The target was a thioredoxin-like fold domain-containing protein from Ignavibacteria, possibly a single domain of it: MNIILLITNHCNACARAREQLKDIQSNNPEINADIRHINSFEDKRIFITPAWIVNGELFAYGDIDRDKLISKTKLRKNAVH

The starting binder was this nanobody, numbered sequentially along its chain: QVQLVESGGGLVQAGGSLKVSCAASGRISSSYIMAWFRQAPGKEREFVSGINRGGGTDYADSVKGRFTISRDNTKNTVSLQMDSLKPEDTAVYYCAAIDRDQVSLDELYNADYWGQGTQVTVSS

Structure prediction before any mutation:
Amino acid sequence: MNIILLITNHCNACARAREQLKDIQSNNPEINADIRHINSFEDKRIFITPAWIVNGELFAYGDIDRDKLISKTKLRKNAVH
Amino acid sequence: QVQLVESGGGLVQAGGSLKVSCAASGRISSSYIMAWFRQAPGKEREFVSGINRGGGTDYADSVKGRFTISRDNTKNTVSLQMDSLKPEDTAVYYCAAIDRDQVSLDELYNADYWGQGTQVTVSS
């Protein structure tokens, strides 16, 4: 699985999304992830940050819905405490 | 200046449909991002949907698959088709315009121009 997280500078929502990505990778170390500034992204129809690009497709903006991501991508869910 | 005027709000039963529209006047360039926000009583304003000049669209997860944003750059209008309406969709819906082609979510909440809002009420 490949995740591209698109960001802009001085973005509180982007800072939260970075933490969410870190947590997801902790529990799914097989994920390849890249964090890029949105100006570098080729698809200009994507215009709101943070944007989650999952396997080349826009999945969501803002905070990630982990249950939706897991169900669509068959990732293993965290062990629930 | 730029003025945004919403229309099309009203009362509808749950499961029903409604279309709200926003007309822009003044010097809105074709590069503006247009967006819909909503605010229910006692809640903070929240993003619903946005559209850029190129037809790129985004939706809040709570409305994805039920709402469709569209834009007519010839008439400087943006519309939000709302299907499968739920009581939780009850709010004042605000049109917003942002004089940029890309924004952070934080910047989106501080849009350059806002309409006065239109009430949408979904009865159970």
């Amino acid at each position: 699985m490949n995740i591209i997280l698109l960001i802009t500078n001085h973005c509180n929502a982007c800072a939260r999304a970075r933490e969410q990505l870190k947590d997801i990778q902790s529990n799914n170390p097989e994920i390849n992830a890249d964090i890029r500034h949105i100006n570098s992204f080729e698809d200009k129809r994507i215009f709101i940050t943070p944007a989650w690009i999952v396997n080349g497709e826009l999945f969501a903006y803002g905070d990630i819905d982990r249950d939706k991501l897991i169900s669509k991508t068959k990732l293993r869910k965290n062990a629930v405490h | 200046q730029v003025q945004l005027v919403e229309s099309g709000g009203g009362l509808v039963q749950a499961g029903g449909s409604l279309k709200v529209s926003c007309a822009a006047s003044g010097r809105i360039s074709s590069s503006y991002i247009m967006a819909w926000f909503r605010q229910a009583p006692g809640k903070e304003r929240e993003f619903v949907s946005g559209i850029n000049r190129g037809g790129g669209t985004d939706y809040a997860d709570s409305v994805k698959g039920r709402f469709t944003i569209s834009r007519d750059n010839t008439k400087n209008t943006v519309s939000l088709q709302m299907d499968s309406l739920k009581p939780e969709d009850t709010a004042v819906y605000y049109c917003a315009a942002i004089d940029r082609d890309q924004v952070s979510l934080d910047e989106l909440y501080n849009a350059d121009y806002w309409g006065q809002g239109t009430q949408v009420t979904v009865s159970s």

All structures and binding changes here came from computation, not from experiment.

The first mutant was Ile33→Leu/Val103→Ile/Asp106→Ser. The binder's Ile33, in CDR1, lay against target Phe47. In CDR3, Val103 formed backbone hydrogen bonds with target Phe47 and Thr49, and Asp106 bonded to the backbone of target Asn12 and Ala13. Predicted affinity was far lower, and the starting design remained the current lead. No reliable complex emerged, leaving the cause open.

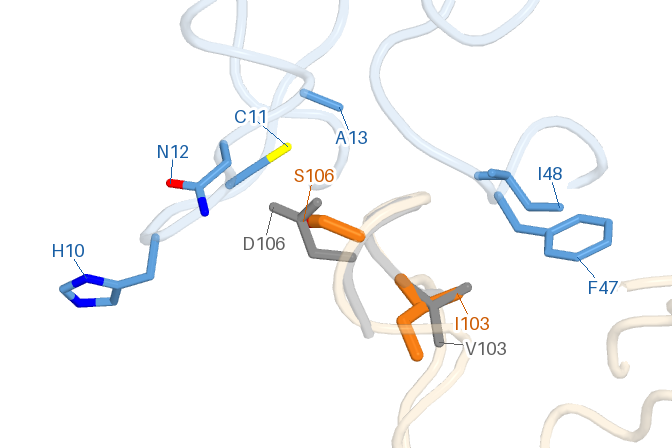
Val103→Ile and Asp106→Ser near target Cys11, Asn12, Ala13 and Phe47, with old side chains gray, new ones orange and target residues blue. In every panel, a dashed line is a polar contact in that particular model; only those that persist from model to model count as bonds in the text.

Next came Ile51→Val/Asp106→Glu, changing a CDR2 residue that grazed target Phe47 and the aspartate bonded to target Asn12 and Ala13. The pair was predicted to be tolerated, with about the same binding, and was not carried forward. Glu106 kept both bonds and added packing on Asn12, suggesting that either acid could serve here.

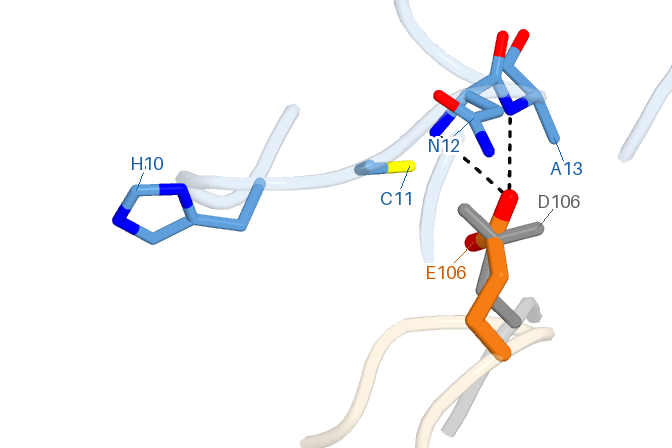
Asp106→Glu beside target His10, Cys11, Asn12 and Ala13.

In Ile33→Phe/Gly50→Arg/Asp58→Glu, the old Ile33 and Gly50 met target Phe47, the glycine only faintly, while Asp58 in CDR2 rested on target Ile48 and Tyr61. This was a much poorer predicted binder. Its placement was uncertain, though three larger side chains may have crowded the surface.

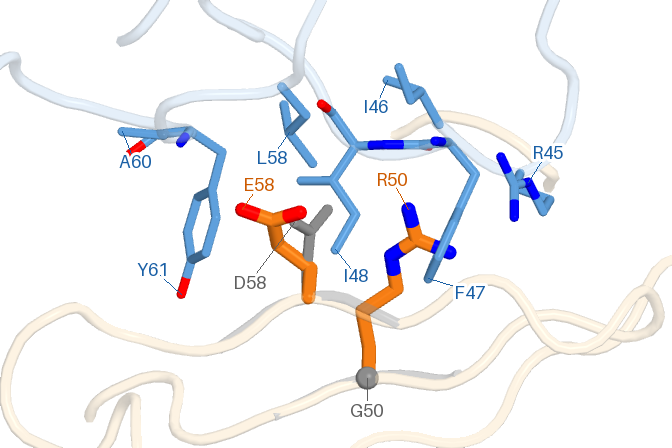
Asp58→Glu and Gly50→Arg, overlaid on the earlier pose, near target Phe47, Ile48 and Tyr61.

Val103→Ala/Leu105→Tyr altered two CDR3 residues whose backbones bonded to target Thr49. Val103 also bonded to target Phe47, and Leu105 packed against target Ile48 and Tyr61. Computed binding went up, and this mutant became the current lead. The backbone bonds survived and Tyr105 additionally reached target Gly62, although binder Asp106 lost its bond to target Ala13. The ring probably covered more surface, but its effect could not be separated from the alanine's.

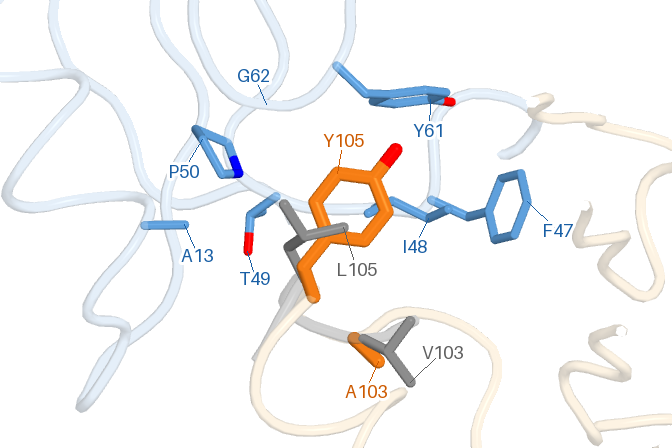
Leu105→Tyr and Val103→Ala by target Phe47, Ile48, Thr49, Tyr61 and Gly62.

Asn52→Met/Leu108→Tyr followed. Asn52, in CDR2, bonded to the backbone of target Lys44 and touched target Phe47, while Leu108, in CDR3, leaned on target Ile48. The predicted effect was strongly negative, and no dependable structure resulted. Methionine cannot reproduce asparagine's hydrogen bonding, which may have contributed.

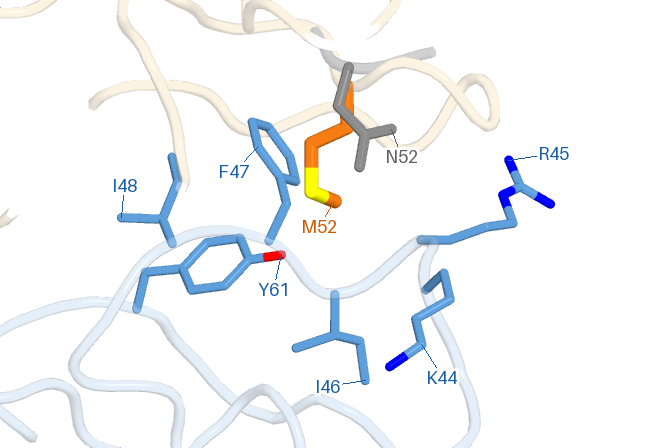
Asn52→Met, superimposed on the earlier pose, near target Lys44, Arg45 and Phe47.

Asp58→Pro/Ser104→Gly replaced the acid lying on target Ile48 and Tyr61 and a CDR3 serine touching target Cys11. The change was predicted to be advantageous, and both mutations entered the current lead. Pro58 added target Phe47 to its contacts, while Gly104 only brushed target Thr8, Cys11 and Thr49. Elsewhere, binder Gln102 gained a hydrogen bond to target Asn39, and binder Asp106 traded its bond to target Asn12 for a salt bridge with target Arg16. Removing a charge from a hydrophobic patch plausibly helped, as might a resettling of CDR3.

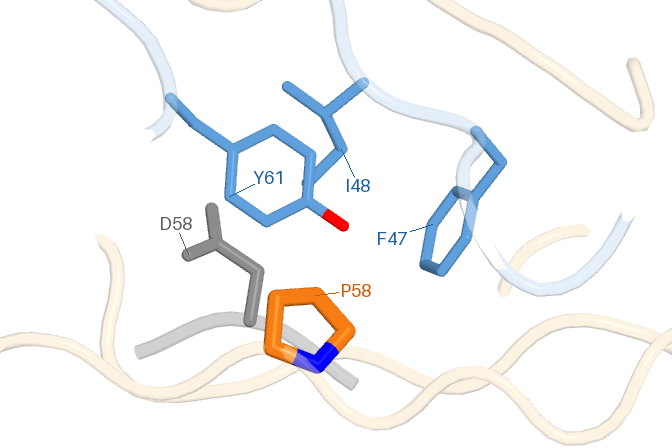
Asp58→Pro against target Phe47, Ile48 and Tyr61.

Pro58→Met/Gln102→Tyr/Gly104→Gln then changed three of those residues: the proline on target Phe47, Ile48 and Tyr61, the glutamine on target Asn39 and Phe47, and the glycine skimming target Thr8, Cys11 and Thr49. Predicted affinity was higher, making this the current lead. Met58 retained Ile48 and Tyr61. Tyr102 kept a hydrogen bond to Asn39 and packed against target Thr8, Ile38, Asn39 and Phe47. Gln104 touched Cys11 and bonded to Thr8 and the backbone of target Asn9 and His10. Broader packing and new hydrogen bonds likely both mattered, though no mutation was tested alone.

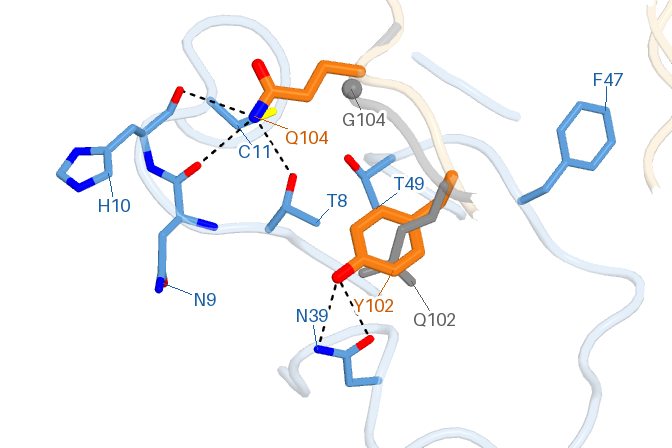
Gln102→Tyr and Gly104→Gln among target Thr8, Asn9, His10, Cys11, Asn39 and Phe47.

Gly50→Asp/Gln104→Arg put charges in place of the glycine at the edge of target Phe47 and the glutamine bonded to the target's Thr8–His10 loop. Computed binding went down sharply, without a trustworthy pose. An acid beside an aromatic ring could be costly, and arginine might not fit where the amide did.

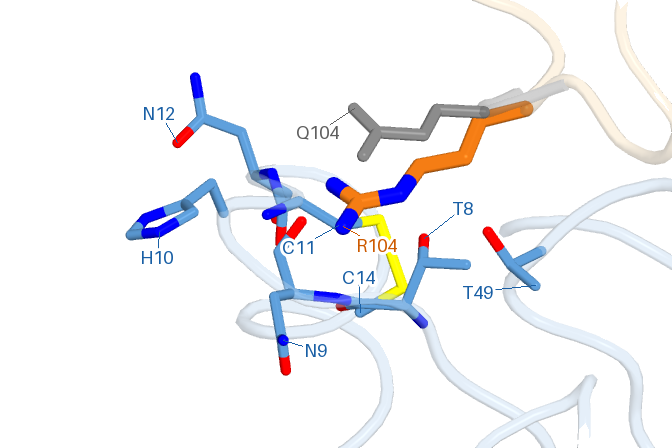
Gln104→Arg, laid onto the earlier pose, beside target Thr8, Asn9, His10 and Cys11.

With Tyr102→Val/Asp106→Glu, the residues exchanged were the tyrosine spanning target Thr8, Ile38, Asn39 and Phe47 and the aspartate touching target Ala13 and paired with target Arg16. Predicted affinity was much lower. Glu106 preserved the salt bridge but left Ala13, and Val102 reached only Ile38. Since glutamate had been tolerated in an earlier background, the lost ring was the likelier cause.

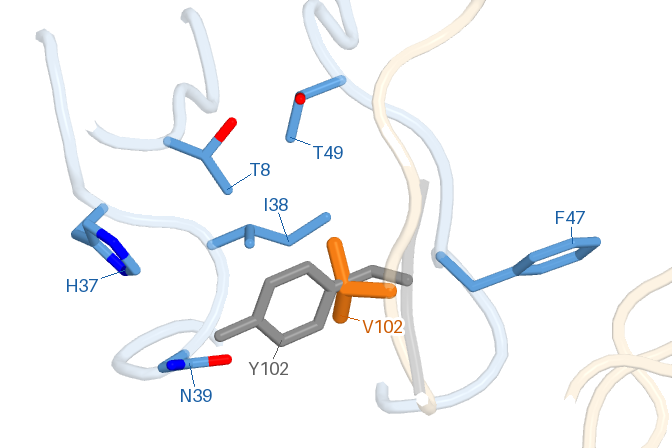
Tyr102→Val near target Thr8, Ile38, Asn39 and Phe47.

Ala103→Val/Gln104→Met/Asp106→Phe involved CDR3's backbone link to target Phe47 and Thr49, its bonds to target Thr8–His10, and its salt bridge to target Arg16. The combination was predicted to be severely damaging. The binder could not be placed with confidence, perhaps because methionine and phenylalanine could not replace those polar contacts.

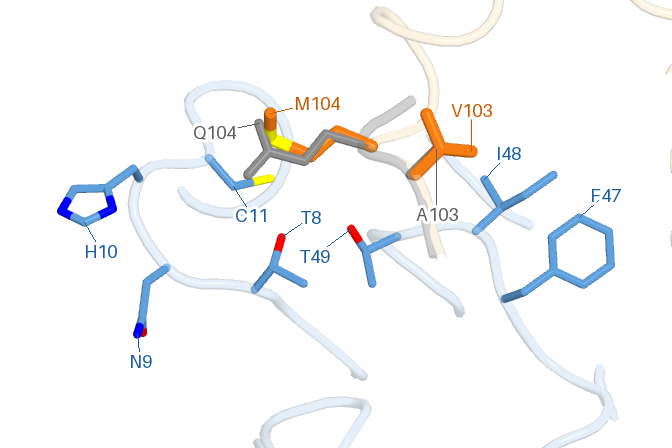
Gln104→Met and Ala103→Val near target Thr8, His10, Cys11, Phe47 and Thr49.

In Gly56→Pro/Tyr102→Leu, the CDR2 glycine had lightly touched target Arg45 and Phe47, and the tyrosine had stretched from target Thr8 to Phe47. The mutant was a far poorer predicted binder. Pro56 packed more fully on Arg45 and Phe47, and binder framework Lys64 no longer sat near the like-charged target Lys68. Leu102, however, held only target Ile38 and Phe47. Losing Thr8 and the bond to target Asn39, possibly with strain from proline, seemed to outweigh the gains.

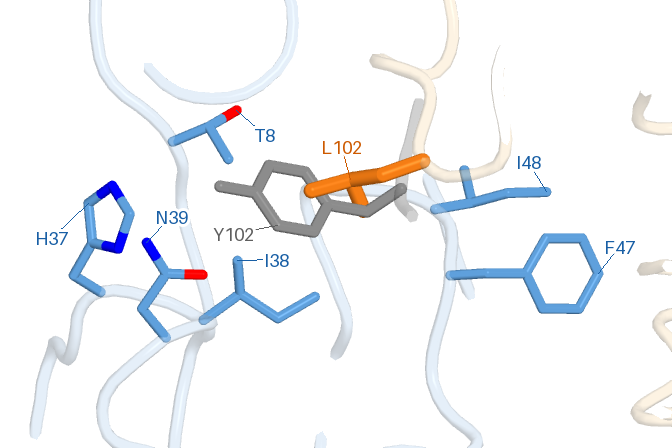
Tyr102→Leu beside target Thr8, Ile38, Asn39 and Phe47.

Ile33→Phe/Gly50→Ala/Tyr102→Leu changed three neighbors of target Phe47, of which the glycine made the faintest contact. Computed binding went down. All three new residues packed on Phe47, but Leu102 again missed target Thr8 and Asn39. Surrounding Phe47 apparently did not make up for the tyrosine.

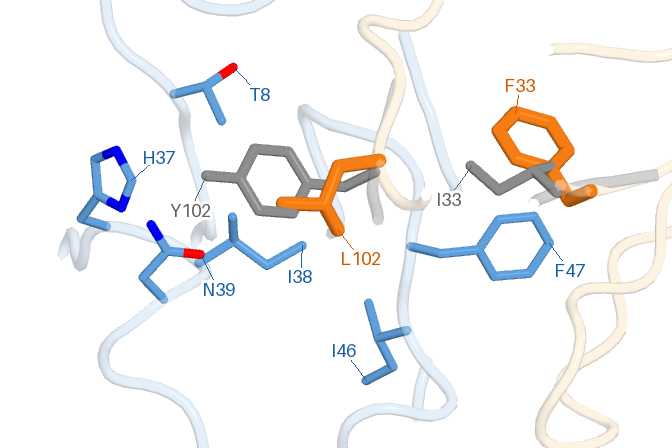
Tyr102→Leu and Ile33→Phe near target Ile38, Asn39 and Phe47.

Ile33→His/Met58→Ile/Asp106→Phe swapped residues contacting, respectively, target Phe47, target Ile48 and Tyr61, and target Ala13 and Arg16. The predicted effect was heavily negative. With no credible complex to inspect, the forfeited salt bridge was only one possible explanation.

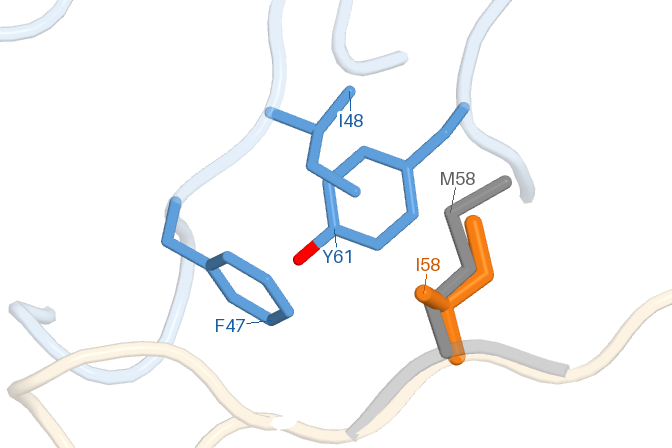
Met58→Ile, placed on the earlier pose, by target Phe47, Ile48 and Tyr61.

Asn52→Ser/Tyr102→Glu replaced the binder's hydrogen-bond partners for target Lys44 and Asn39, with Asn52 by now also touching target Arg45. Predicted affinity ended up far lower. Both new residues retained only target Phe47, and binder Met58 slipped off target Ile48. Serine was probably too short to reach Lys44, and glutamate ill suited to a partly hydrophobic site.

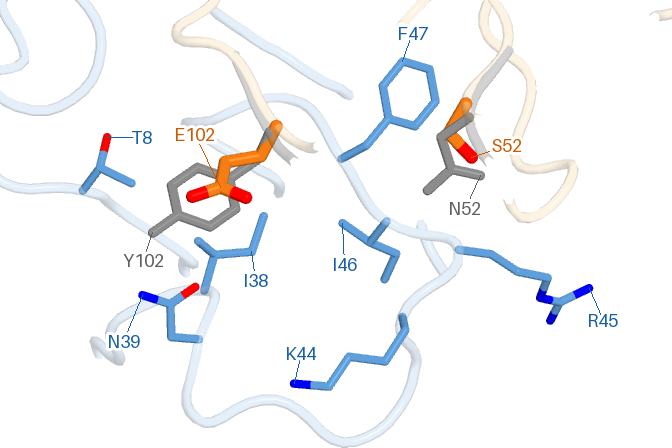
Tyr102→Glu and Asn52→Ser near target Asn39, Lys44, Arg45 and Phe47.

Tyr102→Lys/Asp106→Ser exchanged the ring on target Ile38 and Phe47 and the acid facing target Arg16. It was predicted to be highly damaging. The binding mode was unresolved, but losing aromatic packing and a charge pair together would be a reasonable explanation.

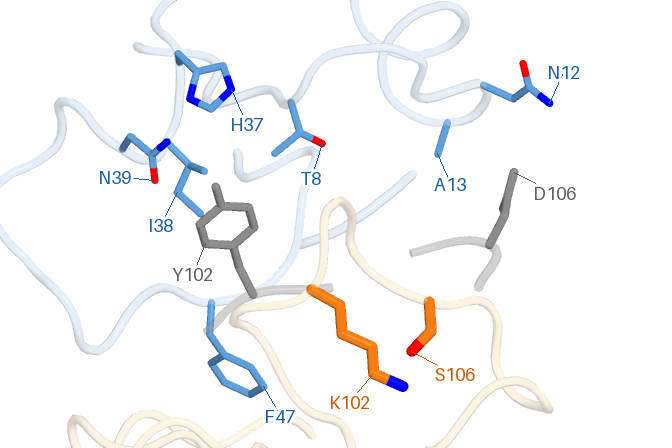
Tyr102→Lys and Asp106→Ser, overlaid on the earlier pose, near target Ala13, Ile38, Asn39 and Phe47.

Tyr102→Gly/Gln104→Ser shortened two side chains that met target Thr8 and bonded, respectively, to target Asn39 and the Thr8–His10 loop. Computed binding went down steeply, with no convincing pose. Serine at 104 had been compatible with the starting complex, so suspicion fell more on the glycine.

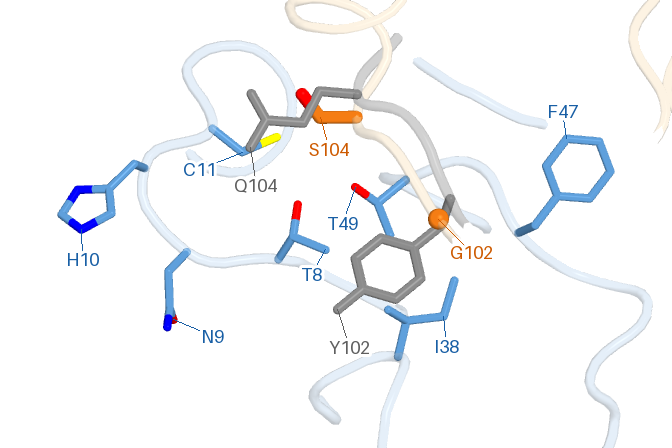
Gln104→Ser and Tyr102→Gly near target Thr8, Asn9, His10, Ile38 and Phe47.

The best design overall was therefore the Pro58→Met/Gln102→Tyr/Gly104→Gln mutant, a far better predicted binder than the start, with a confidently modelled interface. It differed from the start at Met58, Tyr102, Ala103, Gln104 and Tyr105: QVQLVESGGGLVQAGGSLKVSCAASGRISSSYIMAWFRQAPGKEREFVSGINRGGGTMYADSVKGRFTISRDNTKNTVSLQMDSLKPEDTAVYYCAAIDRDYAQYDELYNADYWGQGTQVTVSS

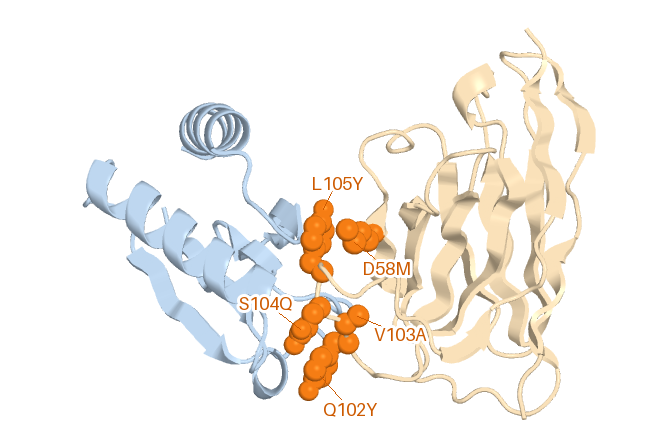
The whole final complex, with the target pale blue, the binder pale orange and side chains differing from the start as orange spheres.

For this target, the predictions favored a CDR3 that combined aromatic packing with well-placed polar groups. In the binder, they favored tyrosine at 102 to cover target Thr8, Ile38 and Phe47 and bond to Asn39, and glutamine at 104 for the target's Thr8–His10 loop. Alanine at 103 and tyrosine at 105 preserved the backbone bonds to target Phe47 and Thr49, with the ring covering Ile48, Tyr61 and Gly62. An acid at 106 paired with target Arg16.

Around that core, the predictions favored a nonpolar residue such as methionine at 58, and keeping Asn52 for target Lys44, Ile33 for Phe47 and Leu108 for Ile48. They argued against aliphatic, charged or absent side chains at 102, charge at 50, and removing the acid at 106. Because mutations always came in groups, each of these preferences remained an inference.